The target is a bacterial SDR family NAD(P)-dependent oxidoreductase.

Target sequence: MPAFSARRVIVTGAGKGIGRATAVMLSRRGAQVIALSRSEADLASLAAETGCRTIAVDLADPEATRAAARAALPADLLVNNAGTTELDPFLELPEAHLDLLYSVNLRSPMILAQEYARALVAEGRKGAIVNVSSMSAFIGFRDHAAYCASKAGLDGMTRVMAVELGPLGIRVNPSTPPSPSRRWR

Starting binder sequence: DKEFIRELIFTFLALAVATGDVDLVEEIVEYVRENDDDDGELLEQVYAYIDENDGFEEYKRRRR

Predicted complex (target, then binder):
Amino acid sequence: MPAFSARRVIVTGAGKGIGRATAVMLSRRGAQVIALSRSEADLASLAAETGCRTIAVDLADPEATRAAARAALPADLLVNNAGTTELDPFLELPEAHLDLLYSVNLRSPMILAQEYARALVAEGRKGAIVNVSSMSAFIGFRDHAAYCASKAGLDGMTRVMAVELGPLGIRVNPSTPPSPSRRWR
Amino acid sequence: DKEFIRELIFTFLALAVATGDVDLVEEIVEYVRENDDDDGELLEQVYAYIDENDGFEEYKRRRR
Repeated sequence: MPAFSARRVIVTGAGKGIGRATAVMLSRRGAQVIALSRSEADLASLAAETGCRTIAVDLADPEATRAAARAALPADLLVNNAGTTELDPFLELPEAHLDLLYSVNLRSPMILAQEYARALVAEGRKGAIVNVSSMSAFIGFRDHAAYCASKAGLDGMTRVMAVELGPLGIRVNPSTPPSPSRRWR
Repeated sequence: DKEFIRELIFTFLALAVATGDVDLVEEIVEYVRENDDDDGELLEQVYAYIDENDGFEEYKRRRR
């Protein structure tokens, strides 16, 4: 039997990249994917390949994000993969780019996880959340100040979510490996 | 692209650990063991990830 048979899995940022590859592989393993992405064309392409459900949403908009989260329910698993980046030398980093990266890379996973977890608790069901992160959460890269900050914030939130949601039967994990030397400090 | 594959591996490893799917964890470890050309660094990181998570105590002790 496929490992994810009959499981309903929300995947954000599913239109391209890691999120798309994840959605395709989950579908091949029997999951019922609910794919969230901004691009209707990418979602149409993904649906043609996999037969998944699709929800077009701009995750920078918190009200649209919450509505999309609710529309994606019920679900058994949540993959918070959506992310964007804007590369700016630190002395030229516009506040608007910082706001954008926080809204997509940090706030949207919070909103998705809140709606998903609230529904699980109300229904007395267990679940799991994966917050897709980056080595940028731990390692500074040139021109990546806003991106690194957003991913470090996501990792911090992931740890608190694990502490709070675990007792409720909802496992929460990041997708980044621990550093072999000095990852946590 | 090696970085893409690495990220995809850890995304699925996180899913497997979060769902308690020991068979998928073993499948990922075997794939990495057969395809790791980075002096075992990726495999070491995979084992470190597994070691940090509860629910896999028998697997952690055996170290595959």

All structures and effects on binding described here are estimates from a structure prediction model, not measurements.

The first mutant combines V22P, at a helix 2 position with no stable target contact, and A48D, replacing a helix 3 alanine that rests on target Pro178. Computed binding goes down, and the starting design remains the current lead. Asp48 still meets Pro178, but binder Gln45 loses target Pro177. Proline may disturb helix 2, although neither edit is tested alone.

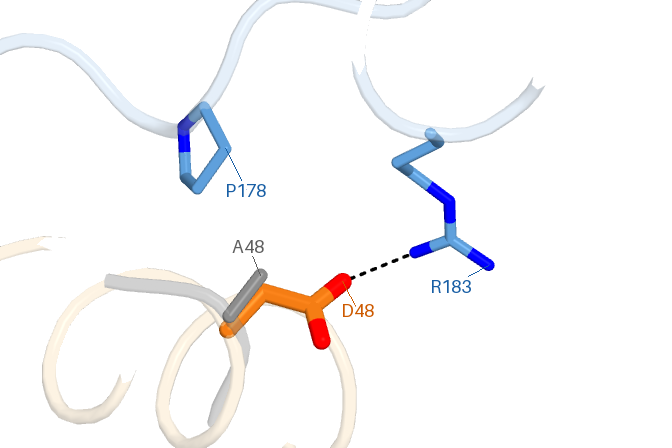
A48D near target Pro178 and Arg183, with the old side chain gray, the new one orange and target residues blue. Throughout, dashed lines are the polar contacts of just the one model drawn; the text follows the consensus of the predictions, so the two can differ.

F10L and E27D replace a helix 1 ring lying against target Pro177 and a helix 2 glutamate salt-bridged to target Arg29. The result is a large predicted loss. Leu10 only grazes target Ser175 and Thr176, and Asp27, probably too short, loses the bridge.

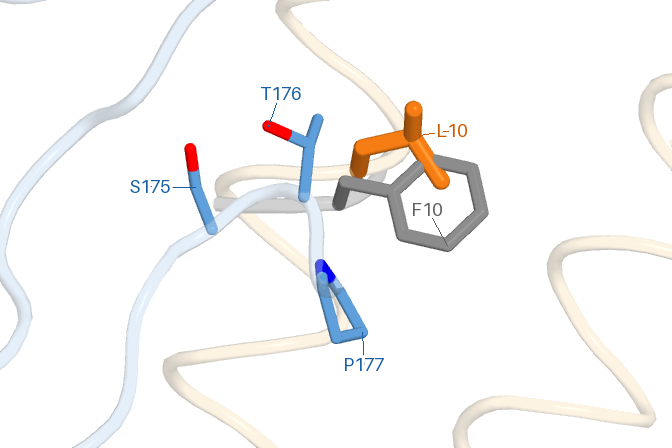
F10L with target Ser175, Thr176 and Pro177.

F10M and E27W alter the same partners of target Pro177 and Arg29. This mutant is expected to reduce affinity sharply. Met10 misses Pro177, uncharged Trp27 merely brushes Arg29, and several helix 3 contacts with target Pro177 and Pro178 disappear. The flat Phe10 ring may help seat this proline-rich loop.

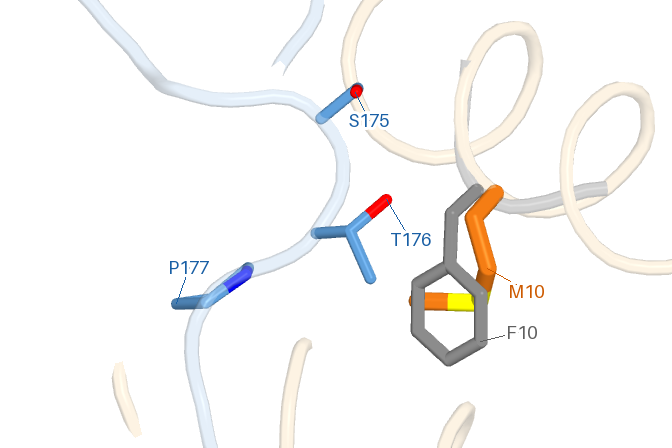
F10M beside target Ser175, Thr176 and Pro177.

The next mutant pairs E27D, at the bridge to target Arg29, with F4K, replacing a helix 1 ring that covers target Gly17, Ile18 and Ala21. The predicted effect is negative. Lys4 and Asp27 hardly reach the target, and a charged lysine probably suits the nonpolar patch poorly. With E27D common to both, F10L appears costlier than F4K.

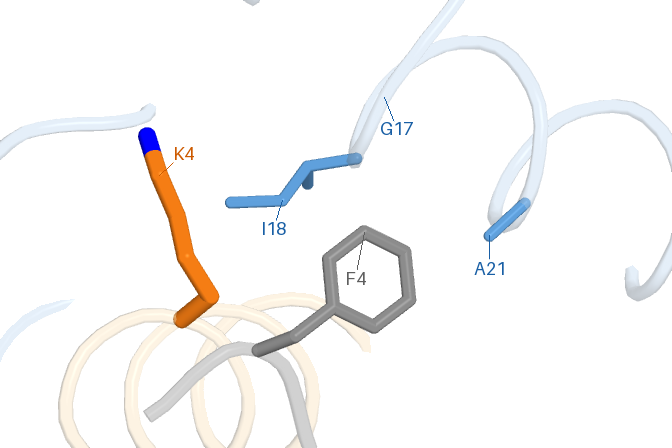
F4K with target Gly17, Ile18 and Ala21.

E7D and T19L change helix 1 residues that touch target Ile18 and Leu77, respectively. Together they are predicted to be harmful. Both contacts survive, Leu19 also reaches target Phe4, and binder Ala18 gains a backbone hydrogen bond to target Arg171. The contacts do not explain the loss.

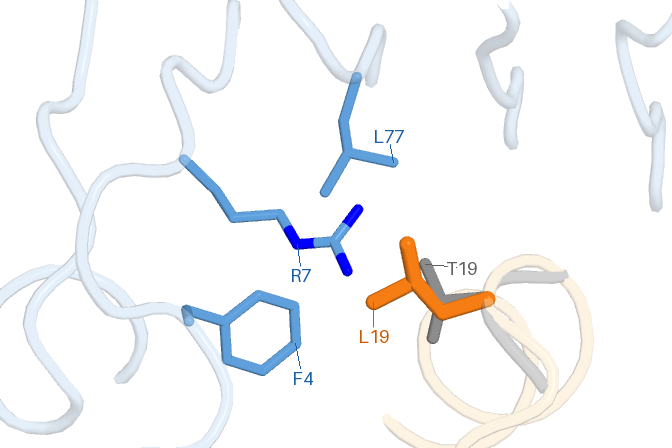
T19L among target Phe4, Arg7 and Leu77.

In helix 1, F12I replaces a ring spanning target Thr22, Met25 and Leu26, while V17S replaces a valine at the fringe of target Arg171 and Asn173. Computed binding falls. Ser17 hydrogen-bonds to Asn173, but Ile12 retains only Met25, suggesting that it is too small to cover this helical surface.

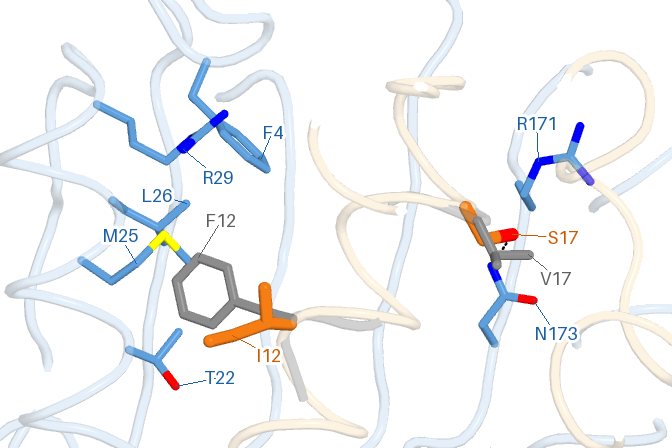
F12I and V17S with target Thr22, Met25, Leu26, Arg171 and Asn173.

E7D and F12L revisit the binder residues facing target Ile18 and target Thr22, Met25 and Leu26. The pair is expected to reduce affinity. Asp7 keeps Ile18, while Leu12, like isoleucine, holds only Met25. A new salt bridge from binder Asp21 to target Arg29 apparently cannot make up for the missing ring.

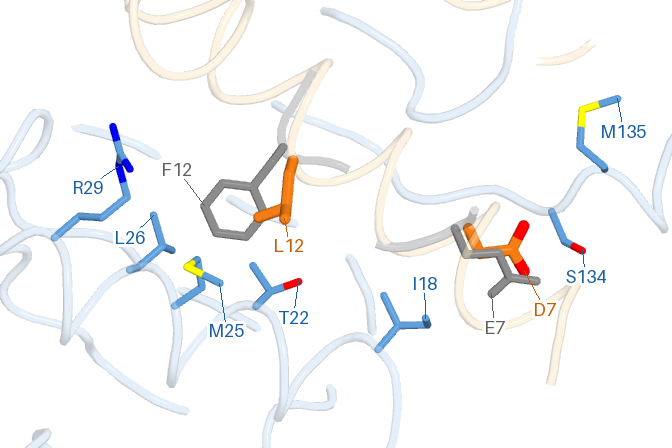
F12L and E7D near target Ile18, Thr22, Met25 and Leu26.

A14R and A48M enlarge a helix 1 alanine set against target Val130 and Ser175 and the helix 3 alanine on target Pro178. The predicted effect is strongly negative. Arg14 keeps Val130 and forms hydrogen bonds with target Asn173 and Ser175, but Met48 leaves the target, and binder Phe10 and Gln45 lose target Pro177. The bulky arginine may push that loop away.

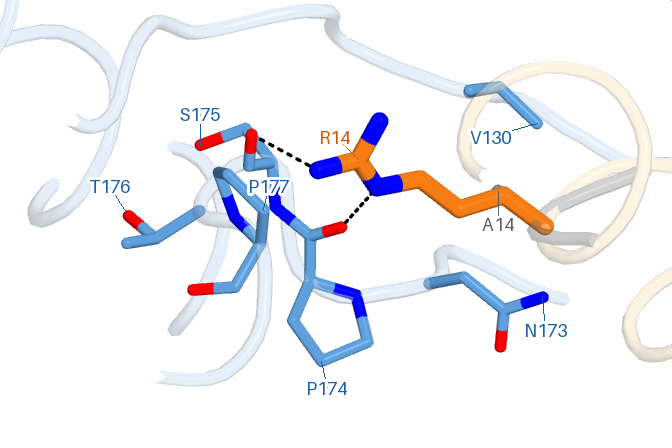
A14R with target Val130 and the stretch from Asn173 to Pro177.

A14T changes the same alanine beside target Val130 and Ser175, and N53R replaces a loop asparagine hydrogen-bonded to target Asn173. This mutant gives a predicted loss. Arg53 preserves the bond and Thr14 adds one to the backbone of target Pro174, yet binder Phe4, Leu8 and Phe12 lose target Ala21, Met25 and Leu26, respectively. Even modest bulk at position 14 may shift helix 1.

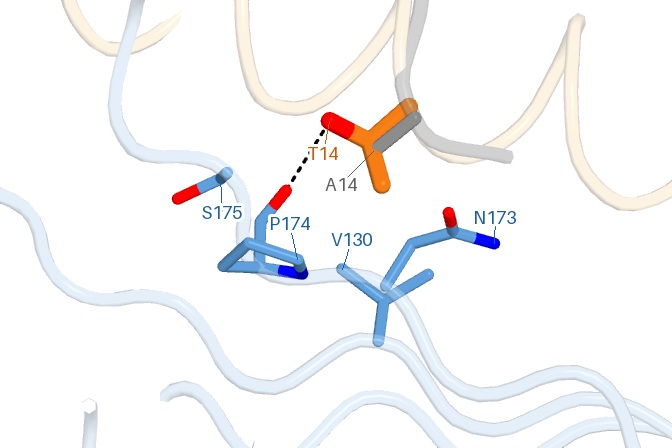
A14T with target Val130, Asn173, Pro174 and Ser175.

E7Q and T11I edit helix 1, where Glu7 touches target Ile18 and Thr11 only skims target Ile18, Thr22, Val132 and Ser175. Computed binding goes up, and the mutant becomes the current lead with both edits. Gln7 keeps Ile18, and Ile11 settles against Val132. Better hydrophobic contact and the removal of a charge beside Ile18 could each contribute.

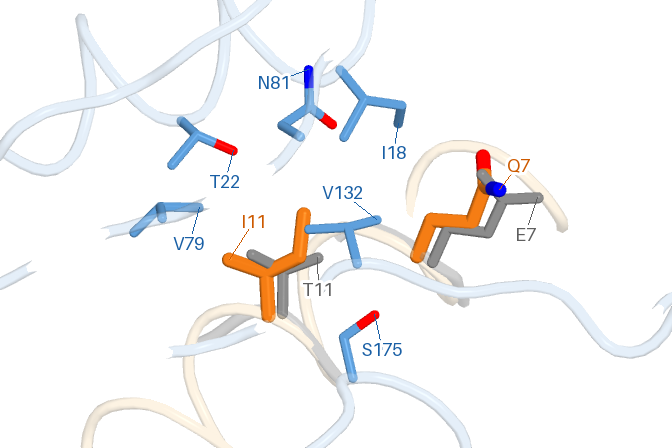
T11I and E7Q with target Ile18, Thr22, Val132 and Ser175.

The next mutant carries L8W, F10Y, A48Y and Y49I. In the current lead, binder Leu8 contacts target Ile18, Ala21 and Met25, Phe10 meets Pro177, and Ala48 meets Pro178. Binder Tyr49 lies against target Thr176 and Pro178 and hydrogen-bonds to the Pro174 backbone. Computed binding drops steeply. Tyr10 keeps Pro177, but Trp8 loses Ile18, Tyr48 scarcely reaches Pro178, and Ile49 has no lasting contact. Losing the reach and hydroxyl of Tyr49 is a plausible cause, though not isolated.

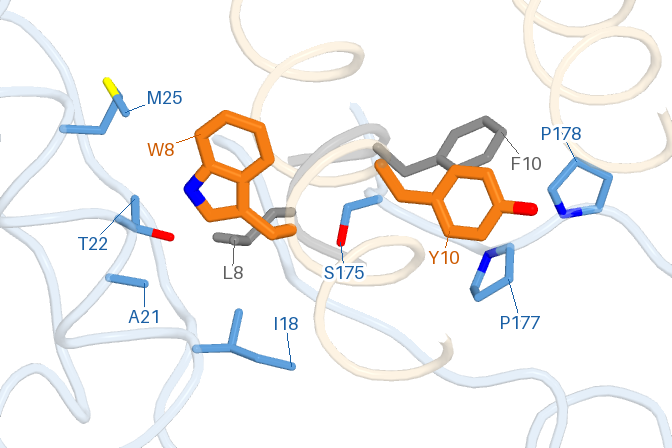
L8W and F10Y with target Ile18, Ala21, Met25 and Pro177.

Y47F alters a helix 3 residue without stable target contact, and N53Y replaces the hydrogen-bond partner of target Asn173. The pair is expected to enhance affinity, and both edits enter the current lead. Tyr53 lies against target Asn173 and Pro174, and binder Glu52 regains a contact with target Pro178. The broad ring may be worth more than the hydrogen bond, while Phe47 could act only indirectly.

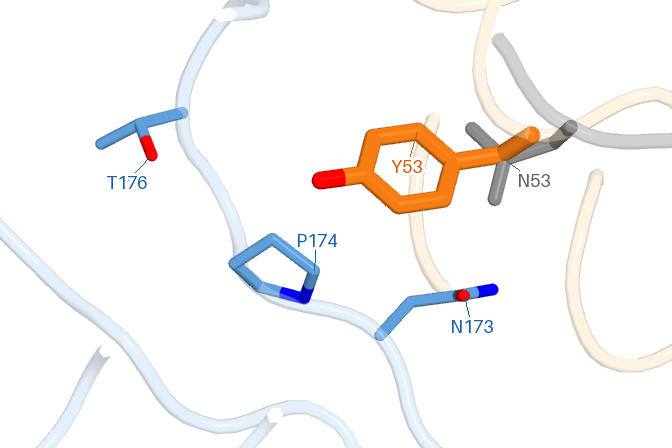
N53Y beside target Asn173, Pro174 and Thr176.

D36M, L42V and Y59V change residues with no consistent target contact, in a loop, helix 3 and helix 4, and are joined by A48D opposite target Pro178. The outcome is a predicted gain, and the current lead takes all four. Asp48 keeps Pro178 and adds a salt bridge to target Arg183, while the other three stay off the interface. The bridge may help, but A48D formed none in the mutant with V22P, so any benefit appears to depend on context.

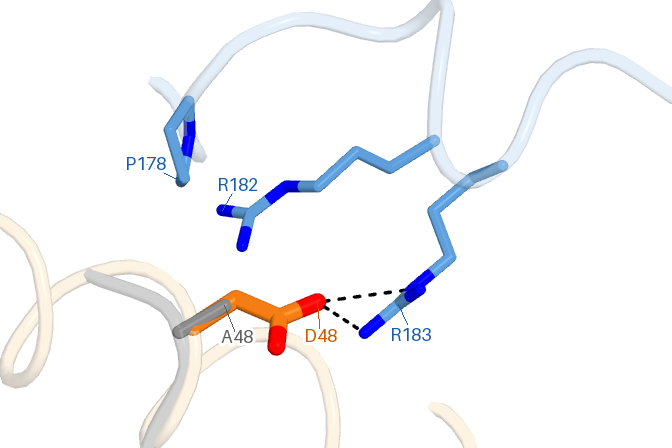
A48D with target Pro178, Arg182 and Arg183.

R6A removes a helix 1 side chain that brushes target Pro177, and F12Y adds a hydroxyl to the ring contacting target Phe4, Thr22, Met25 and Leu26. They are predicted to be harmful, so the current lead stands. Ala6 is out of contact, and Tyr12 hydrogen-bonds to target Arg29 but gives up Thr22 and Leu26. Binder Asp48 also loses target Pro178 and Arg183. The hydroxyl may draw the ring away from its largely nonpolar seat.

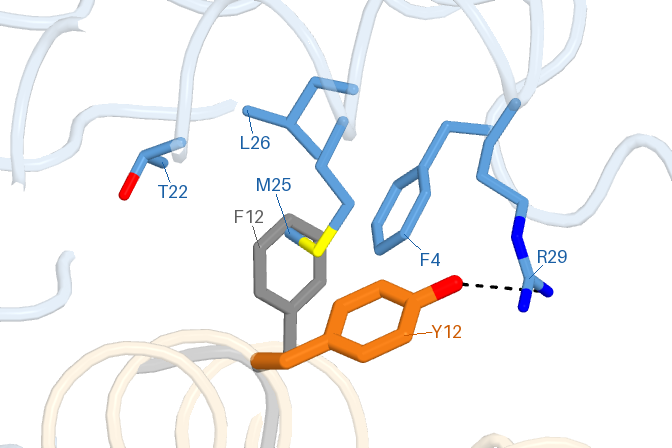
F12Y among target Phe4, Thr22, Met25, Leu26 and Arg29.

Another mutant combines A14L, A18V, E44S and Y53M. Binder Ala14 touches target Val130, Ala18 lightly meets target Ala128, Arg171 and Asn173, Glu44 forms a salt bridge with target Arg183, and Tyr53 rests on Asn173. Computed binding goes down, and the edits are not kept. Leu14 and Val18 make broader contact with the target strands, and Met53 moves to target Pro174. However, Ser44 and Asp48 form no bridge to Arg183, and binder Phe10 and Gln45 lose target Pro177. These losses probably outweigh the added contact.

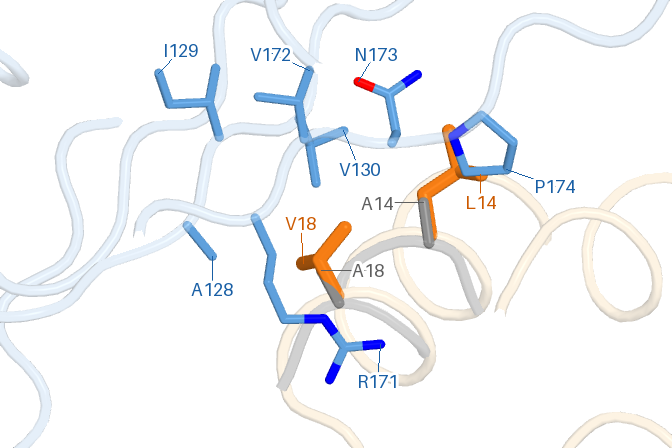
A18V and A14L with target Ala128, Val130, Arg171, Val172 and Asn173.

The best design overall carries E7Q, T11I, D36M, L42V, Y47F, A48D, N53Y and Y59V. It shows a large predicted gain over the start, and its interface is modelled with confidence.

Final binder sequence: DKEFIRQLIFIFLALAVATGDVDLVEEIVEYVRENMDDDGEVLEQVFDYIDEYDGFEEVKRRRR

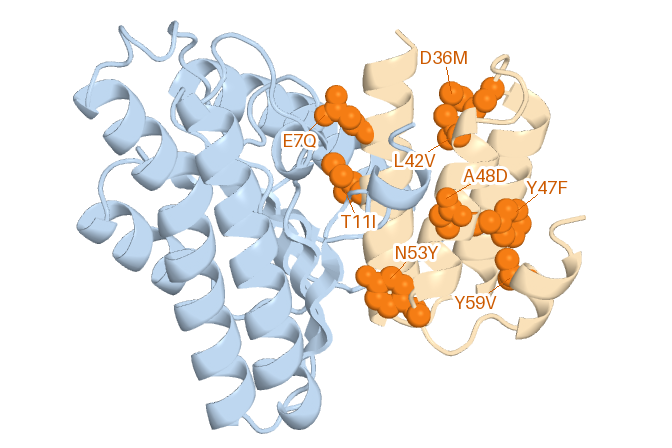
The final complex, with the target pale blue, the binder pale orange and side chains that differ from the start as orange spheres.

For this target, the predictions favor a largely hydrophobic helix 1. Binder Phe4, Leu8 and Phe12 cover the target helix from Gly17 to Leu26, Phe10 meets target Pro177, and Ile11, Ala14 and Leu15 face target Val79, Val130 and Val132, with Gln7 beside Ile18. Farther along the binder, they favor tyrosines at 49 and 53 against the target stretch from Asn173 to Thr176. Acidic side chains suit the flanking arginines, with Glu27 facing target Arg29 and Glu44 and Asp48 facing target Arg183.

Although every edit was tested in combination, the predictions argue against replacing Phe4, Phe10, Phe12 or Tyr49, enlarging Ala14, putting proline at position 22, or giving up the salt bridges. New hydrogen bonds generally bring no predicted gain when existing nonpolar contacts are lost alongside them.